The starting design is a 64-residue minibinder that lays one strand along a strand of its target, with a second strand and two helices adding contacts. The target is a Nocardiaceae protein annotated as SipW-cognate class signal peptide, possibly just one domain of it.

Target: MSNKTRWLAIGGAAVVGVALLSAQQTGALWTQSQTLDAGTIHSGTLDLSVGGSGISTYPFTALAGANMMPGGYAQAPVKVFNSGNVLMKYKLLSGIQSNSAVPLDLTLSTVVNEAACPATGNPTAPTQLYSGALVGSTFAERSVQPGAAEVLCLRATVGAAAQPGQSTTATFTFSAQSR

Starting binder: DSPEELFEKIEKLAKEFSKENNAEILLLMPPDPSGGKGVNVLFFFKDKEIAEKFLKYLKEKLSQ

Predicted complex (target, then binder):
């Protein structure tokens, strides 16, 4: 049997589907649907998990346009949606940065919708899940009922020790599982 | 279509697919990484076959 097929089939009832649906595959698929203005999926990251448990990474691209001076920040929402018919759980495992010369603080909260997490200004009526250094950030496992959604508001703020003329990227690692 | 409208369309399609296929899917939907008019979606699937079927479903529905 070919190696391509067997790395997907080894083990119990669950199949690991990671990497076969890479951003390139996802991007190519959604690029061909560019007939829609605003709201067309121009690029996508597709990560797979098997066995109702998995790990996925999210590059925090809002930082690309952010002010890297102390007190500067980038803020963006992430909507979490359970489309299935069983309870699912997820958590933030960690945050990492590419450049420690620009230490970031993370404030992560839930808000009622995406509009409550604007790019500029404070979130509306946030419920805090984490506040502290972005590197090593985490929050406890959260449950999402079938058909339910919640919105996370991620705010990365440049700390006082940031070096002049430096910049950084940040990536968040989430895990999910079903029960 | 705004990003909010696209999120809602993706949610509707994911719910319909999950019901028809008894699929377990969790979606994380941040804004488009390019800062543009689309969305970026991370999916957690139970297995590869469901993932491939879902992506085909999305392509067909979003190409309309």
């Amino acid at each position: 049997m070919s190696n391509k097929t067997r790395w997907l089939a080894i083990g119990g009832a669950a199949v690991v589907g990671v990497a076969l649906l890479s951003a390139q595959q996802t991007g190519a698929l959604w690029t061909q649907s560019q007939t829609l203005d605003a709201g067309t999926i121009h690029s996508g990251t597709l990560d797979l998990s098997v066995g109702g448990s998995g790990i996925s990474t999210y590059p925090f691209t809002a930082l690309a346009g952010a002010n890297m001076m102390p007190g500067g920040y980038a803020q963006a929402p992430v909507k979490v949606f359970n489309s299935g018919n069983v309870l699912m759980k997820y958590k933030l495992l960690s945050g990492i940065q590419s450049n420690s010369a620009v230490p970031l603080d993370l404030t992560l909260s839930t808000v009622v919708n995406e509009a409550a997490c604007p790019a500029t200004g404070n979130p509306t009526a946030p419920t805090q899940l984490y506040s502290g250094a972005l590197v090593g950030s985490t929050f406890a496992e959260r449950s999402v009922q079938p058909g339910a959604a919640e919105v996370l508001c991620l705010r990365a703020t440049v700390g006082a020790a940031a070096q002049p003329g430096q910049s950084t990227t940040a990536t968040f690692t989430f895990s999910a599982q079903s029960r | 279509d705004s990003p909010e409208e696209l999120f809602e369309k993706i949610e509707k399609l994911a719910k319909e697919f999950s019901k028809e296929n008894n699929a377990e899917i969790l979606l994380l939907m941040p804004p488009d990484p390019s800062g543009g008019k689309g969305v970026n979606v991370l999916f957690f699937f139970k297995d590869k076959e469901i993932a491939e079927k879902f992506l085909k479903y999305l392509k067909e529905k979003l190409s309309q």

Every structure and outcome here is computed, and none comes from a measurement.

The binder's L27 and M29 make backbone hydrogen bonds with target F81 and K79, while its L26 and L28 cover a hydrophobic patch around target V80. Each step alters the parent, meaning the best design so far. Residues are the binder's unless identified as the target's.

## Step 1: Positions 45 and 46

Problem: F45 rests on target L46 and L48, and K46 shares a backbone hydrogen bond with target G51. Might F45V+K46E be expected to bind more poorly?

Solution: No, it is predicted to bind better and becomes the parent. V45 has no stable contact and E46 only grazes target S178, so these contacts do not explain the gain. The binder shifts, however, bringing E24 against target G84 and N85, which may help.

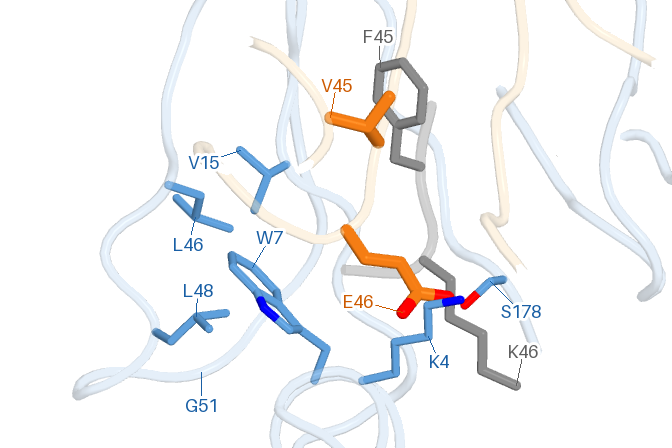
F45V+K46E near target L46, L48, G51 and S178, with old side chains gray, new ones orange and target residues blue. In every panel, a dashed line is a polar contact in that particular model; the discussion ignores those that don't recur across predictions.

## Step 2: Positions 24, 30 and 40

Problem: E24 lies along target G84 to V86, P30 touches target Y58, and N40 has no regular partner. Is E24T+P30E+N40I a poorer binder than the parent?

Solution: No, it is a better predicted binder, and all three substitutions are carried forward. T24 adds target M88, E30 hydrogen-bonds with target Y58 and T61, and I40 meets target Y58 and P59, bonding to the tyrosine through its backbone. Fuller coverage around that ring probably helps, though the credit cannot be divided.

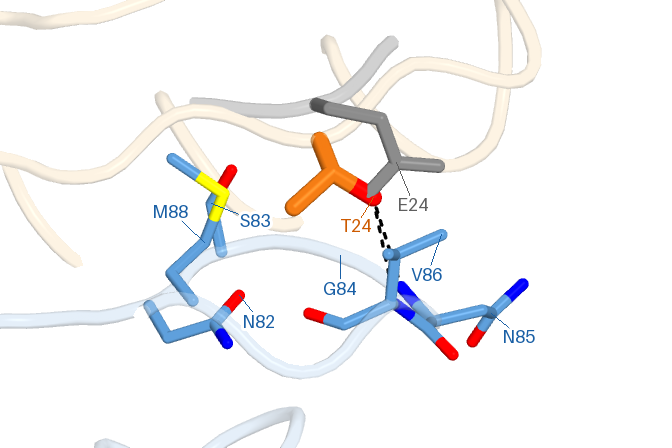
E24T beside target G84, N85, V86 and M88.

## Step 3: Positions 6, 39 and 42

Problem: L6 and V39 brush target A38 and T40 respectively, while L42 sits on target S56 and Y58. Would L6I+V39W+L42F bind more weakly than the parent, or more strongly?

Solution: More weakly, by prediction. W39 spreads over target L36 and A38 to I41, and F42 meets target H42, Y58 and P59. However, E30 and I40 lose their backbone bonds to target Y58, suggesting that the larger rings displace the binder.

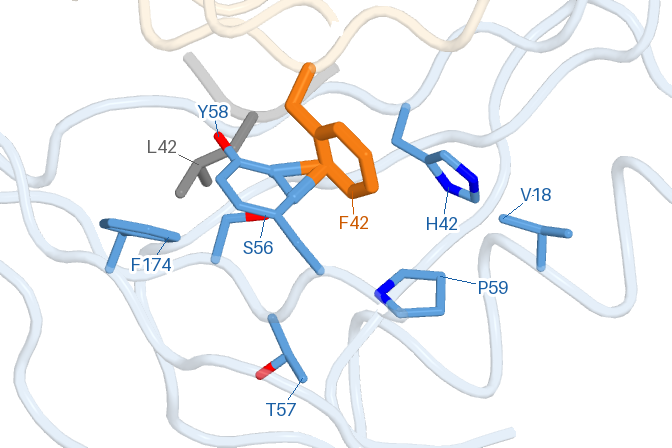
L42F among target H42, S56, Y58 and P59.

## Step 4: Positions 42 and 43

Problem: L42 contacts target S56 and Y58, whereas F43 has no lasting contact. Might L42Q+F43M be expected to bind more poorly?

Solution: Yes, far poorer binding is expected. The binder shifts, Q42 keeps target Y58 but loses S56, and M43 finds no partner. These modest changes do not explain so large a drop.

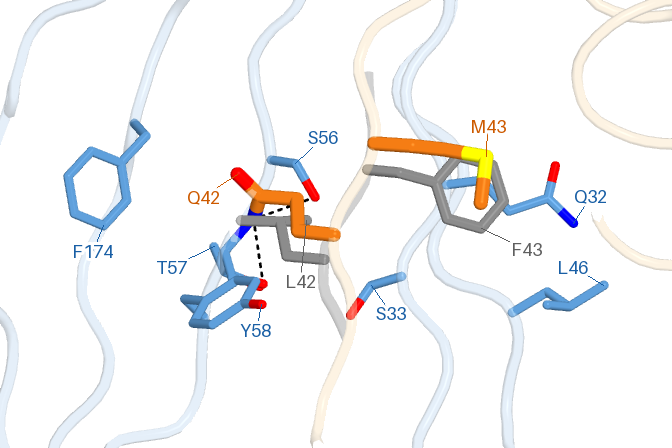
L42Q+F43M with target L46, S56 and Y58.

## Step 5: Positions 44 and 47

Problem: F44 nestles against target G54, S56 and F174 to A176, while D47 has no stable partner. Is F44Y+D47N a poorer binder than the parent?

Solution: Yes, a poorer one in the prediction. Y44 retains only target A176, and N47 skims target L48. Tyrosine's added hydroxyl may fit badly where the plain ring sits snugly.

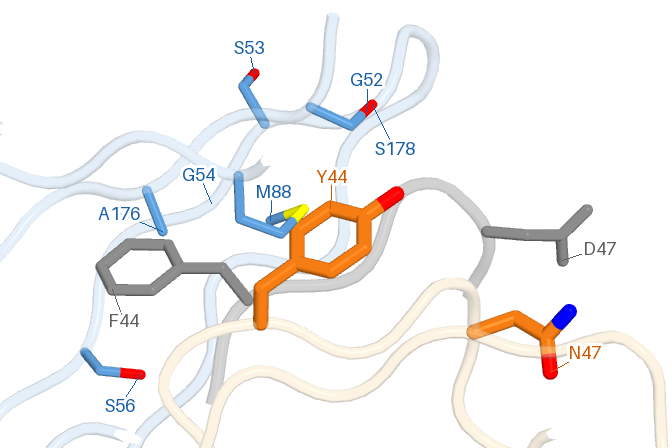
F44Y+D47N near target G54, S56 and A176.

## Step 6: Positions 1 and 30

Problem: D1 makes no consistent contact, while E30 hydrogen-bonds with target Y58 and T61. Would D1E+E30D bind more weakly than the parent, or more strongly?

Solution: Weaker binding is predicted. D30 bonds to target Y58 and touches V78 but loses T61, and the binder's I40 loses its backbone bond. Aspartate keeps the charge but is one carbon shorter, so reach may matter here.

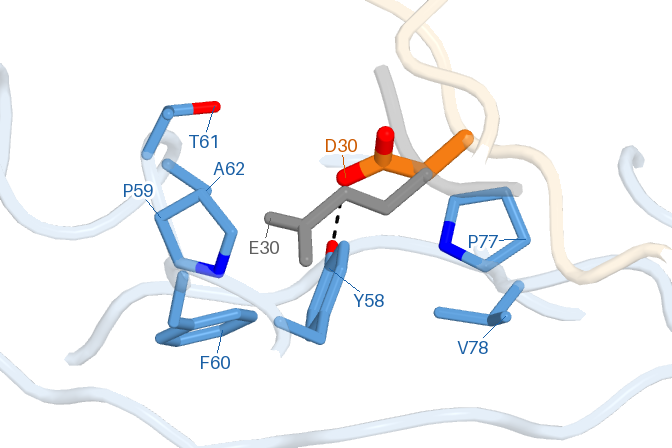
E30D beside target Y58, T61 and V78.

## Step 7: Positions 11 and 30

Problem: E11 forms a salt bridge with target K79 and leans on target F81, while E30 spans target Y58 and T61. Might E11F+E30V be expected to bind more poorly?

Solution: Yes, poorer binding is expected. F11 keeps only target F81, and V30 touches target Y58 and V78 without hydrogen bonds. Hydrophobic contact apparently fails to replace the lost polar interactions.

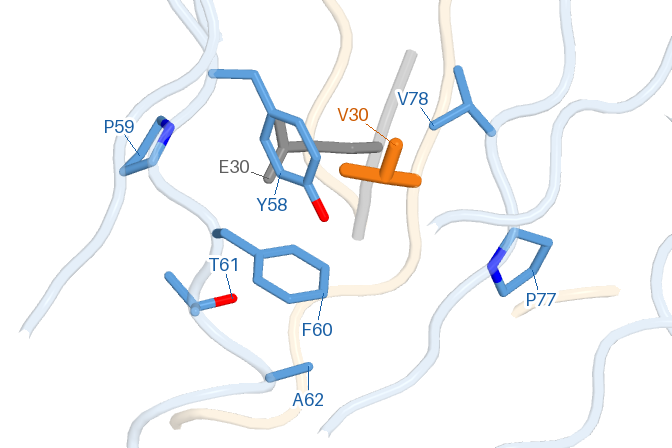
E30V with target Y58, T61 and V78.

## Step 8: Positions 25 and 26

Problem: The backbone of I25 bonds to target S83, and L26 fits among target V80, N82, M88, Y90 and V144. Is I25V+L26I a poorer binder than the parent?

Solution: Yes, it is predicted to be far poorer. V25 preserves the bonds, but I26 holds only target N82 and M88 as the binder moves. Isoleucine branches closer to the backbone and may suit this pocket less well, although I25V could contribute.

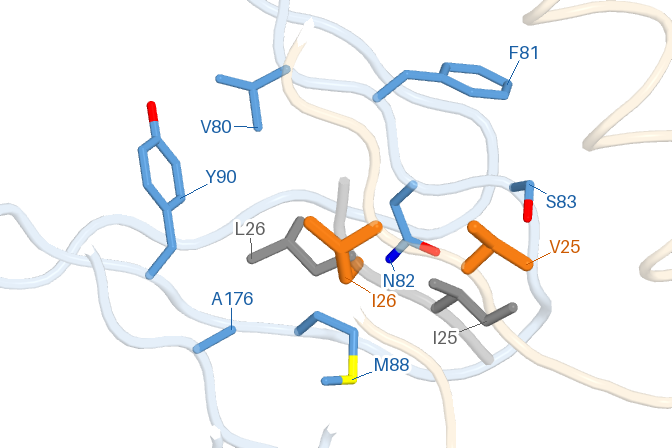
I25V+L26I among target V80, S83, M88 and Y90.

## Step 9: Positions 25 and 40

Problem: I25 bonds to target S83, and I40 lies against target Y58 and P59. Would I25Y+I40S bind more weakly than the parent, or more strongly?

Solution: Much more weakly, as modelled. Y25 keeps only part of the bonding to target S83, and S40 leaves target Y58 and P59, merely brushing H42 and T61. Serine probably lacks the nonpolar bulk for this surface, though either substitution may be responsible.

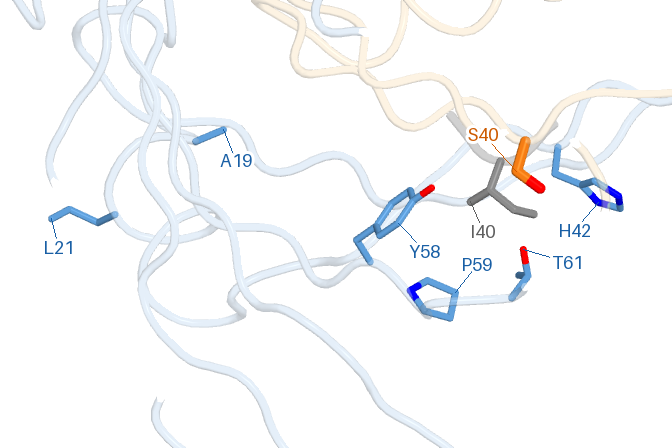
I40S near target H42, Y58, P59 and T61.

## Step 10: Positions 7 and 11

Problem: F7 touches target K79 and E114, and E11 pairs with the same lysine's charge. Might F7W+E11Y be expected to bind more poorly?

Solution: Yes, far poorer binding is expected. W7 keeps the old partners, but Y11 touches only target F81, and E30 and I40 also lose hydrogen bonds. The missing salt bridge is a plausible contributor.

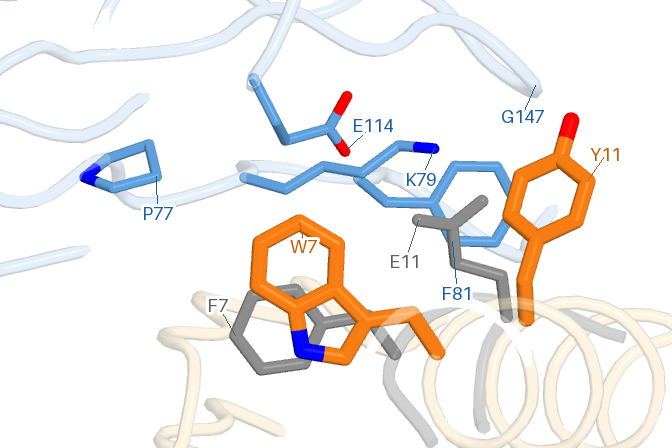
F7W+E11Y beside target K79, F81 and E114.

## Step 11: Positions 24 and 55

Problem: T24 touches target G84, V86 and M88 and bonds to the target backbone at N85 and V86, while L55 rests on target W30. Is T24N+L55K a poorer binder than the parent?

Solution: No, it is a better predicted binder and the new parent. N24 keeps target G84, V86 and the N85 bond, while K55 has no stable contact. These thinner contacts leave the gain unexplained, although the binder shifts and S18 regains a bond to the backbone of target S83.

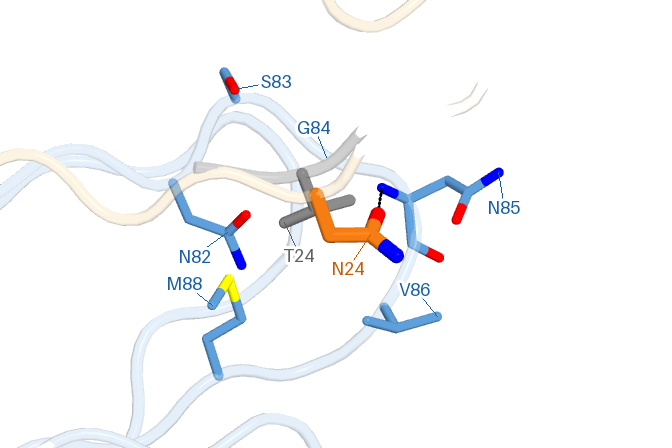
T24N with target G84, N85, V86 and M88.

## Step 12: Positions 11 and 25

Problem: E11 holds its salt bridge to target K79, and I25 bonds to target S83. Would E11F+I25E bind more weakly than the parent, or more strongly?

Solution: Far weaker binding is predicted. F11 loses the bridge, E25 only grazes target M88, and F7 comes away from target K79 and E114. Loosening both the helix and the loop likely accounts for the drop.

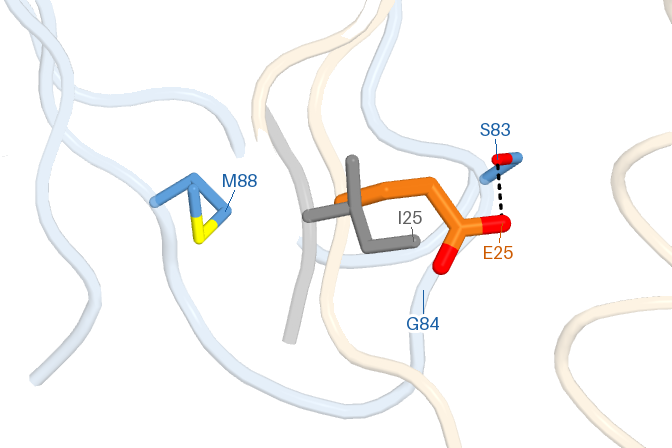
I25E near target S83, G84 and M88.

## Step 13: Positions 39 and 51

Problem: V39 lightly touches target T40 and I41, and A51 has no regular partner. Might V39Q+A51I be expected to bind more poorly?

Solution: No, predicted binding is similar, and the parent stays. Q39 skims target T40 and I51 skims target T45, so both positions seem peripheral.

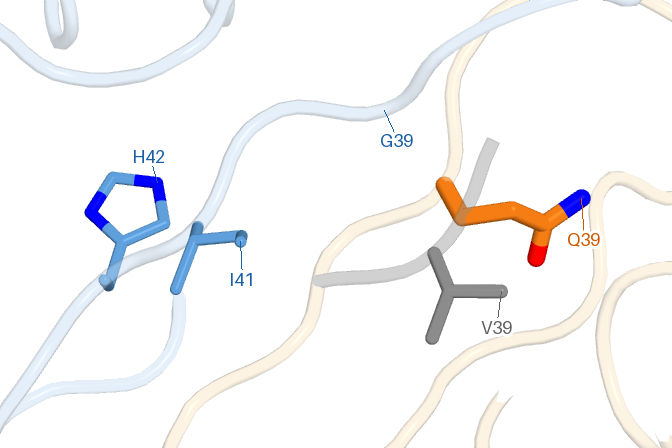
V39Q beside target G39, I41 and H42.

## Step 14: Positions 43 and 46

Problem: F43 brushes target T45 and L46, while E46 now hydrogen-bonds with target S178 and, backbone to backbone, with target S49. Is F43N+E46L a poorer binder than the parent?

Solution: Yes, it is computed to be poorer. N43 gains a backbone bond to target G44, but L46 makes only faint contacts, and E30 and I40 loosen their hold on target Y58. Leucine's side chain cannot hydrogen-bond to target S178, which may be part of the cost.

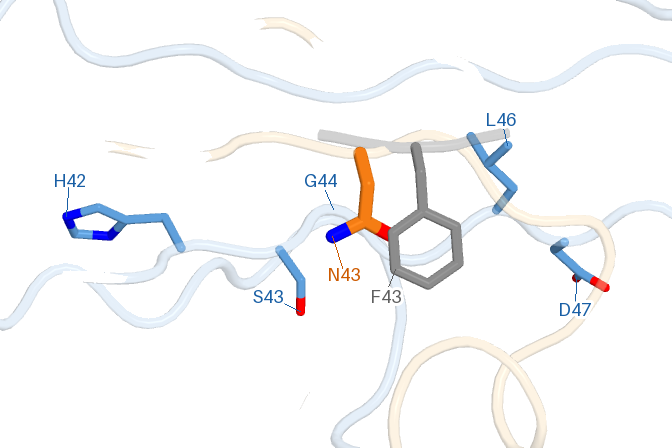
F43N with target S43, G44 and L46.

## Step 15: Positions 41 and 42

Problem: V41 grazes target H42 to G44, and L42 sits on target Y58. Would V41L+L42S bind more weakly than the parent, or more strongly?

Solution: Probably neither; the predictions are roughly equal, and the parent is kept. S42 still touches target Y58, although I40 no longer does. L41 gains contact with target I41 and a backbone bond to target H42, perhaps offsetting that loss.

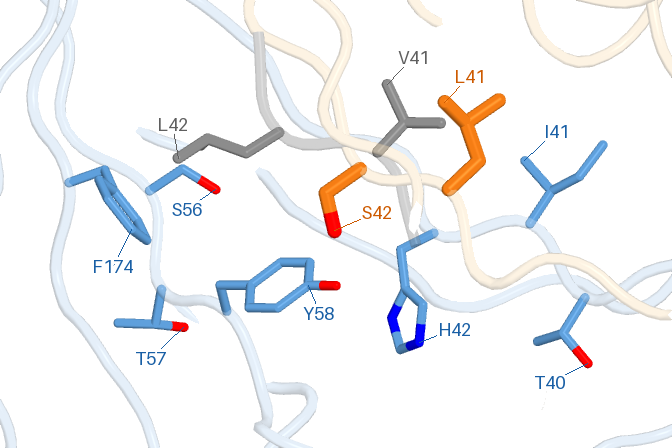
V41L+L42S among target I41, H42 and Y58.

## Step 16: Positions 11 and 28

Problem: E11 bridges to target K79, and L28 lies against target V78, V80 and F174. Might E11D+L28E be expected to bind more poorly?

Solution: Yes, far poorer binding is expected. The variant cannot be placed reliably on the target, so its contacts are unknown. Burying a charge in a hydrophobic patch is probably costly, and the shorter D11 may also strain the salt bridge.

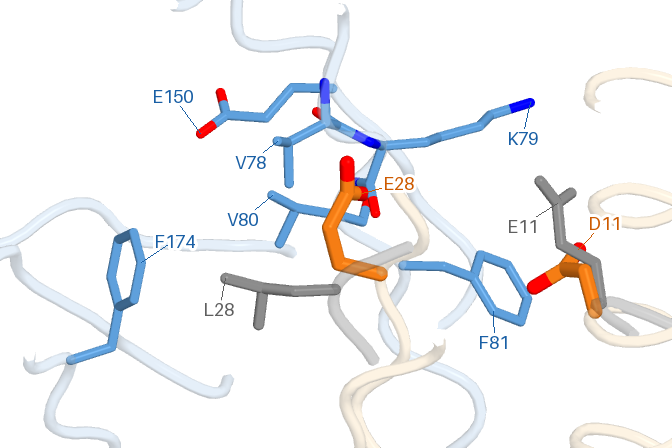
E11D+L28E laid onto the parent's pose, with target V78, K79, V80 and F174.

## Step 17: Positions 26 and 48

Problem: L26 occupies the pocket of target V80, N82, M88, Y90 and V144, while K48 just reaches target L48. Is L26I+K48P a poorer binder than the parent?

Solution: Yes, a poorer predicted binder. I26 loses only target N82, P48 has no stable contact, and I40 slips off target Y58. Isoleucine's shape may again nudge the binder, or proline may disturb its second helix.

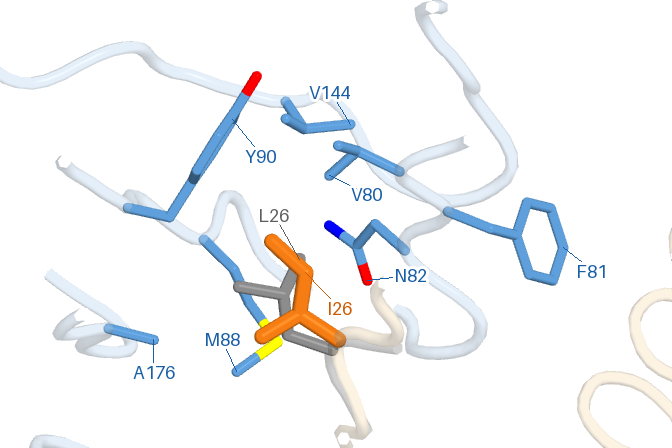
L26I among target V80, N82, M88, Y90 and V144.

## What the target favors

The best design comes from step 11 and carries E24N+P30E+N40I+F45V+K46E+L55K. It is predicted to bind far better than the start, with a confidently modelled interface.

Final binder: DSPEELFEKIEKLAKEFSKENNANILLLMEPDPSGGKGVIVLFFVEDKEIAEKFKKYLKEKLSQ

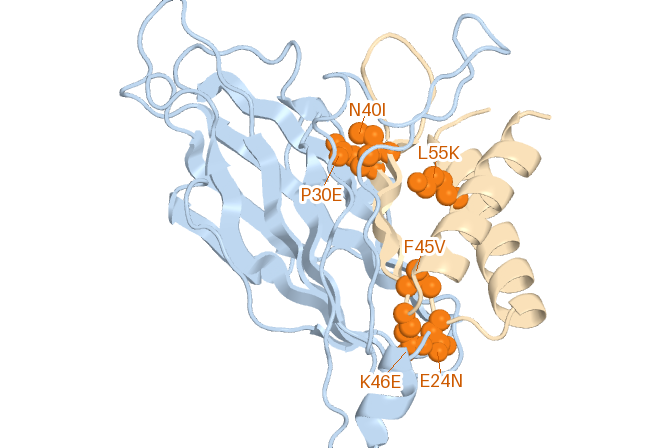
The final complex, with the target pale blue, the binder pale orange and side chains that differ from the start as orange spheres.

Because substitutions always come in groups here, preferences at single positions are inferences. The predictions favor backbone pairing from binder positions 25, 27 and 29 to target S83, F81 and K79. Alongside it, they favor leucines at 26 and 28 for the hydrophobic surface around target V80, phenylalanine at 44 against target F174 to A176, and isoleucine at 40 near target Y58.

Around this core, glutamate is favored at 11 for the salt bridge to target K79, at 30 beside target Y58, and at 46 for bonding to target S178. A compact, neutral polar residue at 24 suits the target's G84 to V86 loop. Position 55 accepts lysine, and 39 and 51 tolerate some change, while the effect at 42 depends on the side chain or its accompanying substitutions.

The predictions argue against charge at 25 or 28, aromatic rings at 11, shorter side chains at 30, and serine at 40. Even the conservative L26I and F44Y appear only in variants with weaker predicted binding, which suggests that the core needs the right shape as well as hydrophobicity.